A nanobody against the ferritin-like protein YciE

The binder covers a helical face of YciE, a ferritin-like metal-binding protein from Balneolaceae, where acidic side chains and an arginine lie among small and nonpolar residues. Every structure here is computed, and every binding outcome is inferred from those structures, with nothing measured.

Target sequence: MEKEKLQDYTTDLYALLKHTQKAVKTQKSSSKVDHTKAVDLLHDIDVALTEQLNEFDGMEDLLNDGTASTIKEKLATVSGSLAGLMDTQREDPVSKMLRDDYTALSMIASGYTMLHTAALGAGEDHLAEFTKSSLTTIAALITETSRVMPHVVASELDVEQIAEAAETNTQECWNPETMMAEA

Starting nanobody: QVQLVESGGGSVQAGGSLRLSCAASGQTSNIFNMGWFRQAPGKEREGVAALKTLSGKTYYADSVKGRFTVSLDNAKNTVYLQMNSLKPEDTALYYCAASGQLGIDYYDPNEYDYWGQGTQVTVSA

A model of the two together, with the target as the first chain:
């Protein structure tokens, strides 16, 4: 009963992680990705997703109770439902690659939130701890993506001198309480 | 909450070596960067070396490249700074620092959330 829901949420999230990892590996290999901050960001995303997928692979009872065909179906659903997102065949600029990464990571963050909630409700302490730790990493990656974006855009527009100001200004929108403390 | 405790400081003659340790405790799963800073008397605190905990990637100030090596023992939550070919200008109070953010300016002390007490390194001519 609760295990069936845990398996469903796990396989949904696993499919999304796999799709995102595959796309990020392709982005990393693109000759367009030469900005040092973008190279570092894509490496961080790849390392994190790889580690999280490896942890899930060790949770065979959540993936292996008849889930092999379910994972293939969910991978196909993710690819079809998100048509165009992280489409590695487009010749997108790096800024649009990062936009797509941000979107995919945000969906992953919601997936971890859903699975963590189900794990707490089921008393699955190990899974609850893993999903919280993983969500912490995903949240940090989303933040890093948003901080790198202005630098990539400034480089693409040949206005690198304003990149740090753009980063500071846009990051303030996420932390309005910090602005009040400094008034 | 994260606590950082440095050790391994001391006195050494120029050309010598020291290894600093920084043990992290508490909520260490939220730490994505660890760095070493130093402050000589009458000078500003400066970044020396840093390490991303996620990937293990390392960063070094130009003044220490090739002489200092930062490393991490994940099992012990401990970061090390191996200092070789020490010079009198390396004399300073060395601090360990940690950040809960990815993609920071690794040499800016304002990017780090947690700090140790410091350990003194003295290099005599």
């Amino acid at each position: 009963m609760e295990k069936e829901k845990l398996q469903d949420y796990t396989t949904d999230l696993y499919a999304l992680l796999k799709h995102t990892q595959k796309a990020v590996k392709t982005q990393k290999s693109s000759s367009k990705v030469d900005h040092t901050k973008a190279v570092d960001l894509l490496h961080d995303i790849d390392v994190a997703l790889t580690e999280q997928l490896n942890e899930f692979d060790g949770m065979e009872d959540l993936l292996n109770d008849g889930t092999a065909s379910t994972i293939k179906e969910k991978l196909a659903t993710v690819s079809g439902s998100l048509a165009g997102l992280m489409d590695t065949q487009r010749e997108d600029p790096v800024s649009k690659m990062l936009r797509d990464d941000y979107t995919a990571l945000s969906m992953i963050a919601s997936g971890y939130t859903m699975l963590h909630t189900a794990a707490l409700g089921a008393g699955e302490d190990h899974l609850a701890e893993f999903t919280k730790s993983s969500l912490t990493t995903i949240a940090a990656l989303i933040t890093e993506t948003s901080r790198v974006m202005p630098h990539v855009v400034a480089s693409e527009l040949d206005v690198e001198q304003i990149a740090e100001a753009a980063e500071t200004n846009t990051q303030e929108c996420w932390n309005p309480e910090t602005m009040m403390a400094e008034a | 909450q994260v606590q950082l405790v440095e050790s391994g400081g001391g006195s050494v003659q120029a050309g010598g070596s020291l290894r600093l340790s920084c043990a992290a405790s508490g909520q260490t799963s939220n730490i994505f960067n660890m760095g070493w800073f130093r402050q000589a008397p009458g000078k500003e605190r400066e970044g020396v070396a840093a390490l991303k905990t996620l990937s293990g990637k390392t960063y070094y100030a130009d003044s220490v490249k090739g002489r200092f090596t930062v490393s991490l023992d994940n099992a012990k939550n401990t970061v090390y700074l191996q200092m070789n070919s020490l010079k009198p200008e390396d004399t300073a109070l060395y601090y360990c620092a940690a950040s809960g953010q990815l993609g920071i300016d690794y040499y800016d002390p304002n990017e780090y959330d947690y700090w140790g007490q410091g350990t003194q390194v003295t290099v005599s001519a």

Numbering runs sequentially along each chain, without an antibody scheme. At the start, the binder's CDR1 loop rests F32 on target T136, T137 and A140. In CDR2, L54 lies against target D44, V47 and A48, while K52 and K57 form salt bridges with target D44 and D40. In CDR3, L102 covers target A140, L141 and E144, and Q101, E111 and the backbone of L102 and G103 engage target R147. Each variant changes the reference, the best binder so far.

1. The N30→L + F32→Y + S55→Q change is predicted to hurt binding. In the reference, N30 in CDR1 grazes target T136, and S55 in CDR2 grazes target H43 and D44. Tyrosine adds a hydroxyl to the closely seated F32 ring, but the variant has no reliable placement, and no single change can be blamed.

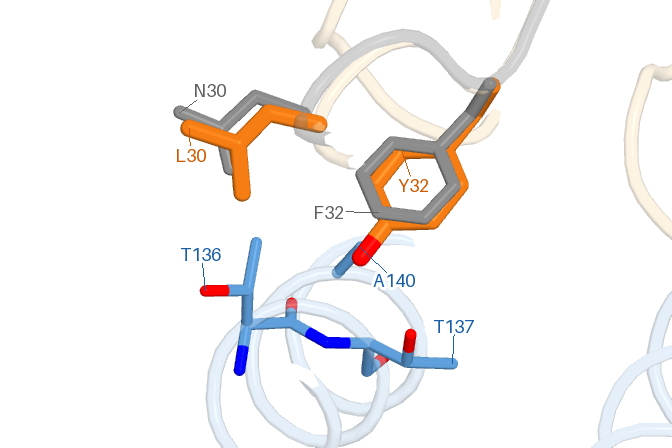
F32→Y and N30→L overlaid on the reference pose near T136, T137 and A140, with old side chains gray, new ones orange and target residues blue. Here and below, any dashes link polar atoms that lie close in one sampled model; a bond that most other predictions lack is treated as absent in the text.

2. If the binder undergoes Q101→V + L102→S, its complex is expected to form less readily. Valine cannot make the side-chain hydrogen bond from Q101 to target R147, and serine offers little of leucine's nonpolar surface. Either could explain why no dependable pose emerges.

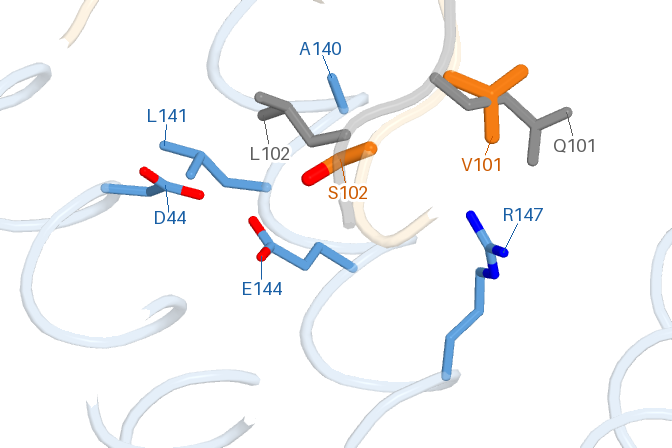
L102→S and Q101→V overlaid on the reference pose near target A140, L141, E144 and R147.

3. F32→L presumably makes the binder inferior to the reference. Leucine is still hydrophobic, yet the complex becomes uncertain. This lone change suggests that the broad, flat ring suits the small side chains of target T136, T137 and A140.

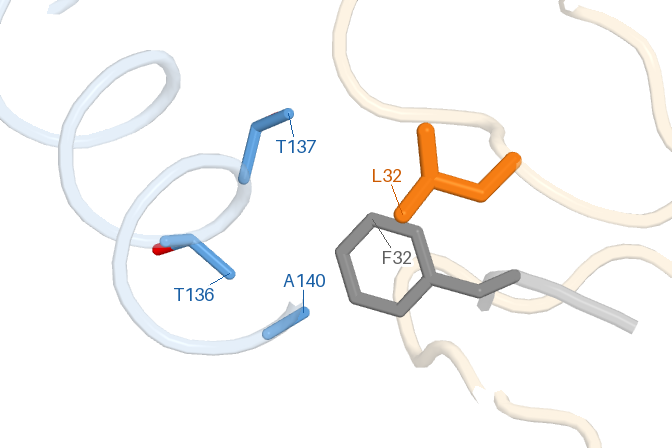
F32→L beside target T136, T137 and A140.

4. Engineered into the reference, K57→R + L102→R loosens predicted binding. Arginine keeps the charge that pairs position 57 with target D40, but brings charge to the partly nonpolar patch under L102. With no trustworthy pose, their effects cannot be separated.

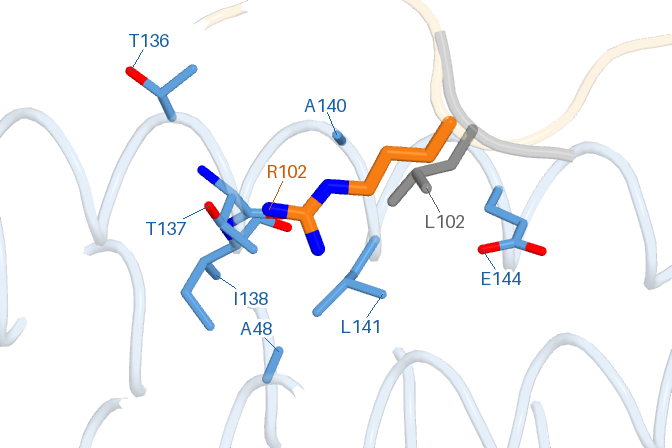
L102→R overlaid on the reference pose near target A140, L141 and E144.

5. For N30→R + F32→Y + G103→N, the predicted outcome is a loss of affinity. Both CDR1 changes alter residues facing target T136, and asparagine may restrict the glycine backbone that hydrogen-bonds to target R147. The new contacts cannot be resolved.

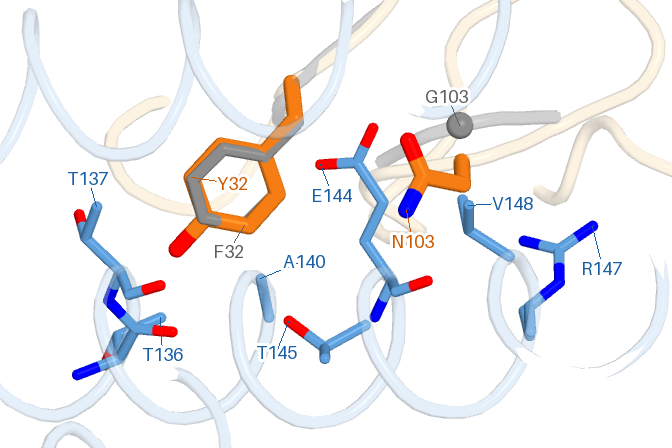
F32→Y and G103→N overlaid on the reference pose near target T136, A140, E144 and R147.

6. Modelled affinity after L102→S stands below that of the reference. This isolates one change from variant 2, and it suffices to unsettle the pose. Serine retains a backbone that could bond to target R147, so the likely loss is leucine's fit against target A140, L141 and E144.

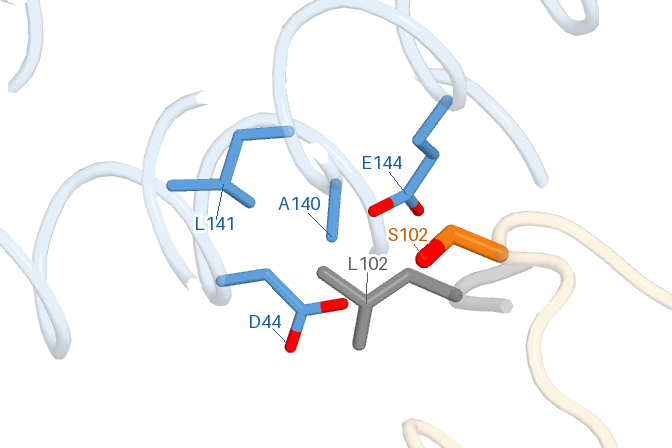
L102→S beside target A140, L141 and E144.

7. The L54→M + L102→K change is expected to hurt binding. Flexible methionine replaces the branched leucine on target D44, V47 and A48. Lysine at 102 could in principle pair with target E144, but no convincing complex appears.

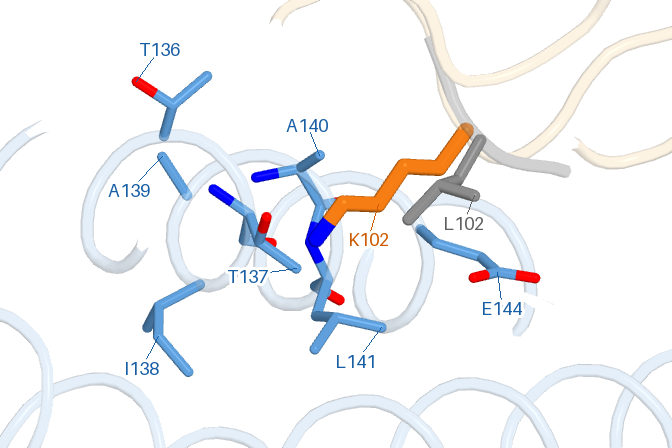
L102→K overlaid on the reference pose near target A140, L141 and E144.

8. With S55→A + G103→N, the complex is predicted to form less readily. Alanine removes a hydroxyl near target H43 and D44, and asparagine again replaces the glycine beside target R147. The binder's position becomes doubtful, and G103→N is a suspect, though never tried alone.

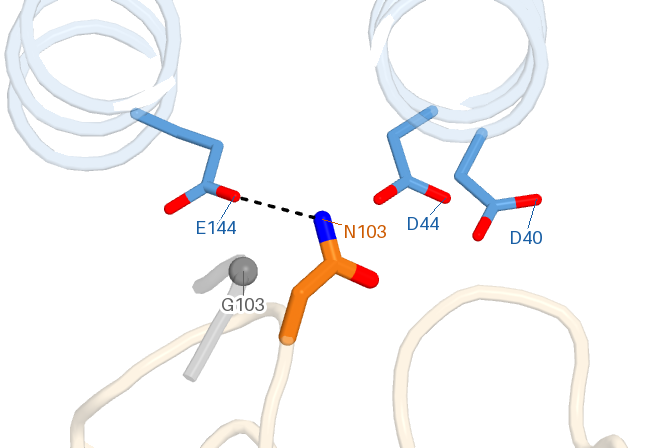
G103→N with target D40, D44 and E144.

9. I104→W presumably leaves the binder on par with the reference. This CDR3 isoleucine only brushes target R147, whereas tryptophan spreads across target K37, R147, V148, H151 and E167. The wider contact brings no clear predicted benefit, so the starting design remains the reference.

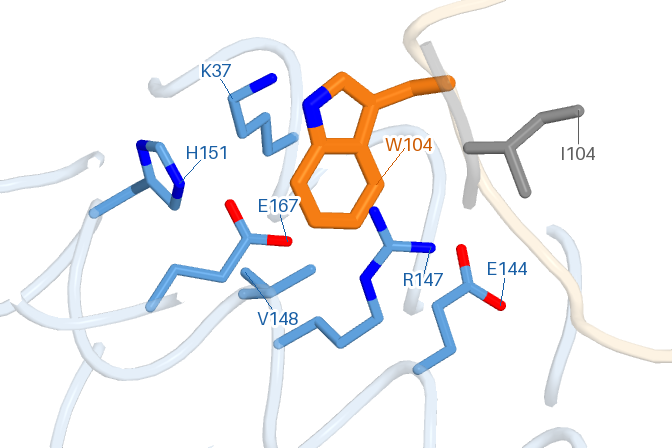
I104→W among target K37, R147, V148, H151 and E167.

10. Introducing K52→R + Y59→I + L102→R loosens computed binding. The changes reshape the cation paired with target D44, replace a CDR2 tyrosine that has no lasting target contact, and again put charge at 102. The pose is too uncertain to show which matters.

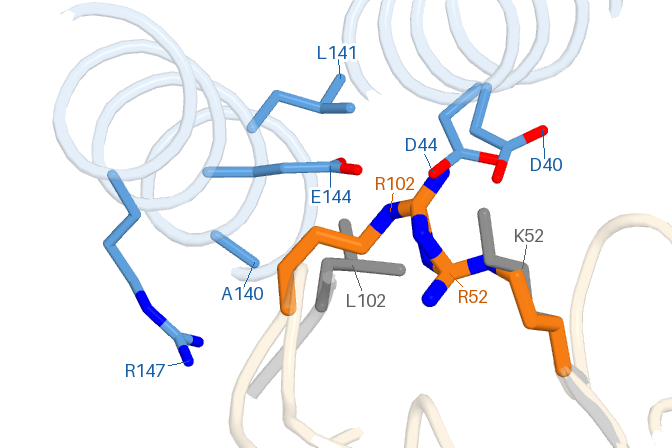
L102→R and K52→R overlaid on the reference pose near target D40, D44, A140 and E144.

11. For N30→R + F32→D + L102→F, the prediction is a loss of affinity. Position 30 gains a positive charge near target T136, a small acid replaces the F32 ring, and a bulkier ring replaces L102. Both hydrophobic contacts around target A140 are thus altered, and no reliable arrangement is found.

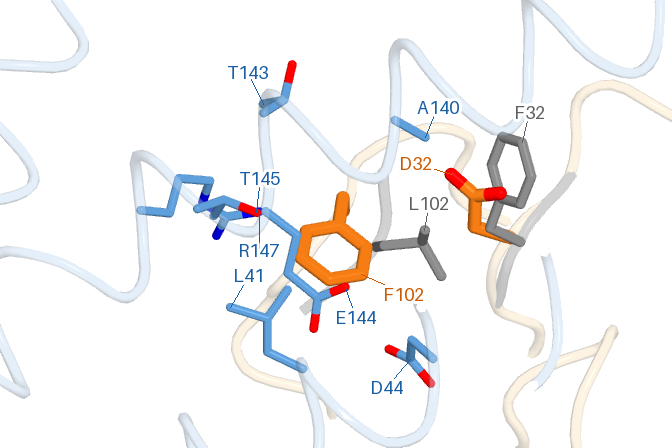
L102→F and F32→D overlaid on the reference pose near target D44, A140, E144 and R147.

12. Predicted affinity after S55→W stands above that of the reference. Where serine only skims target H43 and D44, tryptophan lies against H43 and V47 and hydrogen-bonds to D44. Binder L54 gives up its contact with V47, but fuller coverage of this helix seems to outweigh that. This variant becomes the reference.

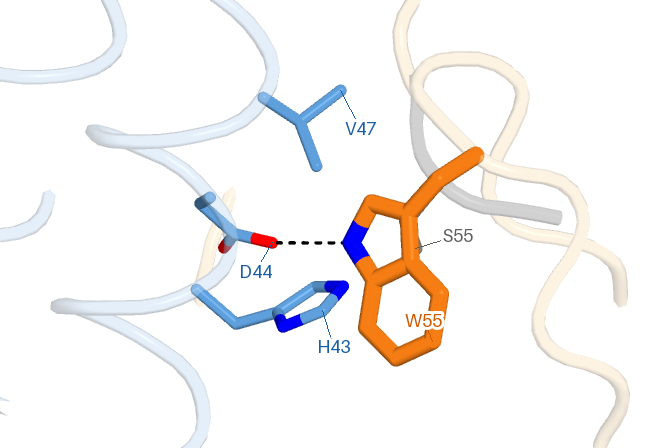
S55→W beside target H43, D44 and V47.

13. The K57→Y + L102→W + G103→W change is predicted to hurt binding severely. Tyrosine cannot keep the salt bridge to target D40. Adjacent tryptophans may crowd CDR3, where L102 sits on target A140, L141 and E144, and G103 now only skirts E144 and R147. No credible pose remains.

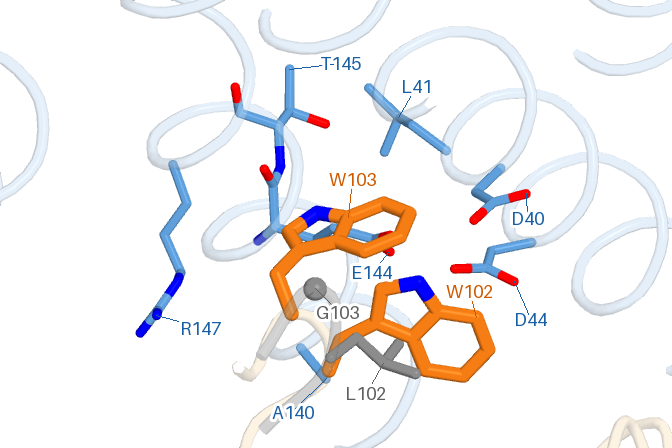
L102→W and G103→W overlaid on the reference pose near target A140, L141, E144 and R147.

14. If the binder undergoes N30→S + W55→T, its complex is expected to form about as readily. Serine loosens the contact that N30 now makes with target T136. Threonine touches target H43 and D44 without tryptophan's hydrogen bond, while binder L54 regains target V47. These shifts may offset one another, and the reference keeps N30 and W55.

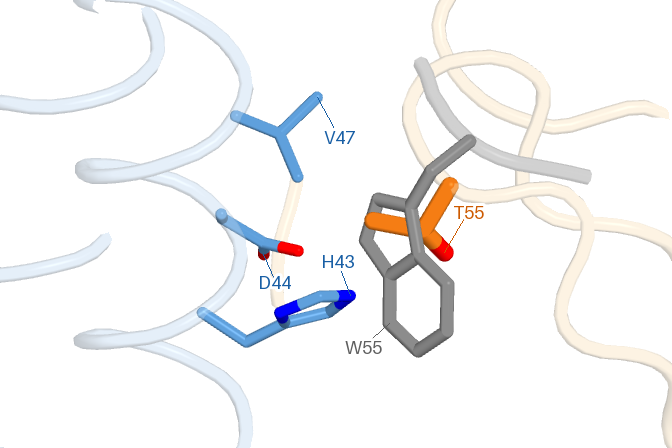
W55→T beside target H43, D44 and V47.

15. W55→R + E111→Q presumably makes the binder far inferior to the reference. Arginine replaces the ring lying on target H43 and V47, and glutamine removes the CDR3 charge paired with target R147. Either could account for the lack of a dependable pose.

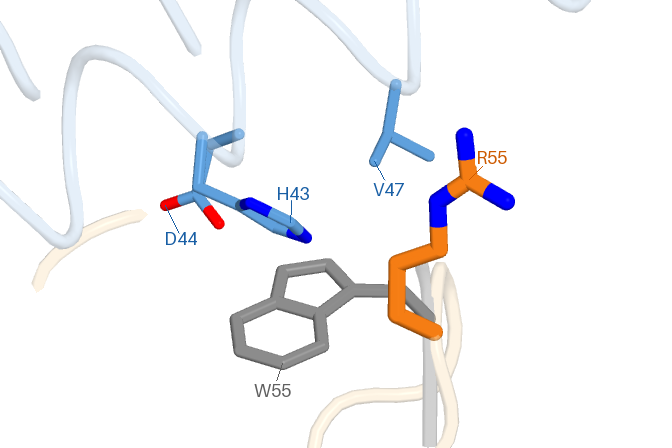
W55→R overlaid on the reference pose near target H43, D44 and V47.

16. Engineered into the reference, W55→T + S99→A + Y107→L tightens predicted binding. Threonine meets target H43, D44 and V47, and binder L54 recovers V47, although L102 loses target L141. CDR3 positions 99 and 107 make no lasting target contact before or after. Since W55→T was part of a neutral variant, they may help by shaping the loop, but neither is isolated. All three changes carry forward.

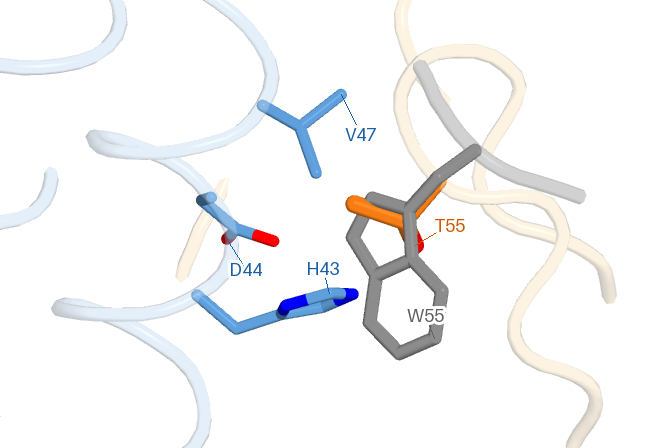
W55→T with target H43, D44 and V47.

17. For N30→S + N33→V, the predicted outcome is a gain of affinity. Position 30 only grazes target T136 as either residue, and position 33, next to F32 in CDR1, makes no sustained target contact. The contacts do not explain the gain. Both changes enter the reference.

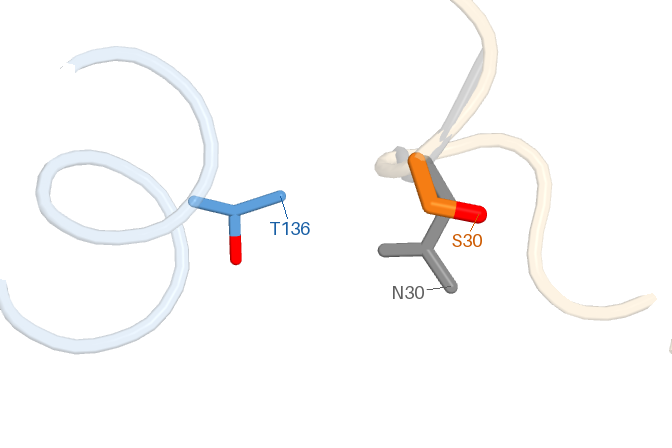
N30→S beside target T136.

18. Modelled affinity after S30→Y + L54→I + L102→F stands far below that of the reference. Tyrosine settles on target T136, phenylalanine extends position 102 from target E144 to A140 and L141, and binder K52 gains close contact with target D44. Isoleucine, however, keeps only target V47, losing D44 and A48. Its branching near the backbone may fit poorly, though the three changes share the result.

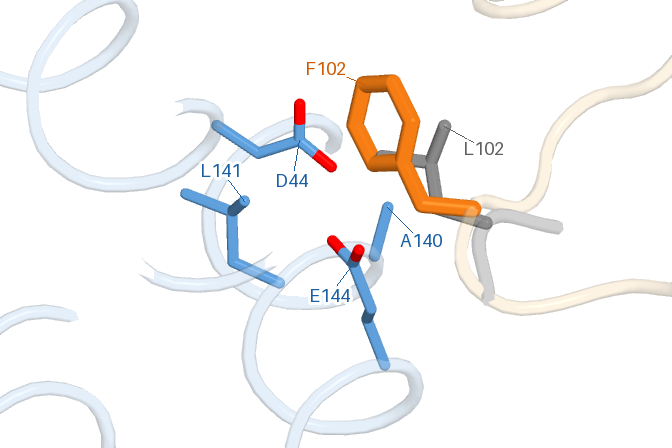
L102→F beside target D44, A140, L141 and E144.

The best design is variant 17, which differs from the start by N30→S + N33→V + S55→T + S99→A + Y107→L. It is predicted to bind far better than the starting nanobody, with moderate confidence in its modelled interface.

Final nanobody: QVQLVESGGGSVQAGGSLRLSCAASGQTSSIFVMGWFRQAPGKEREGVAALKTLTGKTYYADSVKGRFTVSLDNAKNTVYLQMNSLKPEDTALYYCAAAGQLGIDYLDPNEYDYWGQGTQVTVSA

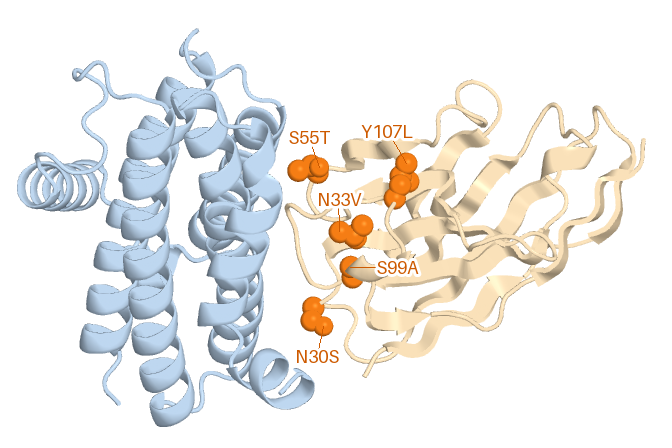
The final complex, with the target pale blue, the binder pale orange and side chains that differ from the start shown as orange spheres.

For this target, the predictions favor phenylalanine at binder position 32, over target T136, T137 and A140, and leucine at 102, against target E144. Single changes support both. They also favor keeping L54 on target D44, V47 and A48, K52 and K57 opposite target D44 and D40, and Q101 bonded to target R147, although these were changed only in combinations. Position 55 does well with tryptophan or threonine covering target H43, D44 and V47. Position 104, beside target R147, accepts isoleucine or tryptophan. The best model also carries S30, V33, A99 and L107, whose separate contributions are unknown.

The predictions argue against shrinking F32 or L102. Charged or bulkier residues at those positions, replacement of G103 and loss of the E111 charge all appear only in variants predicted to bind worse. Added contact alone does not ensure a predicted gain on this surface.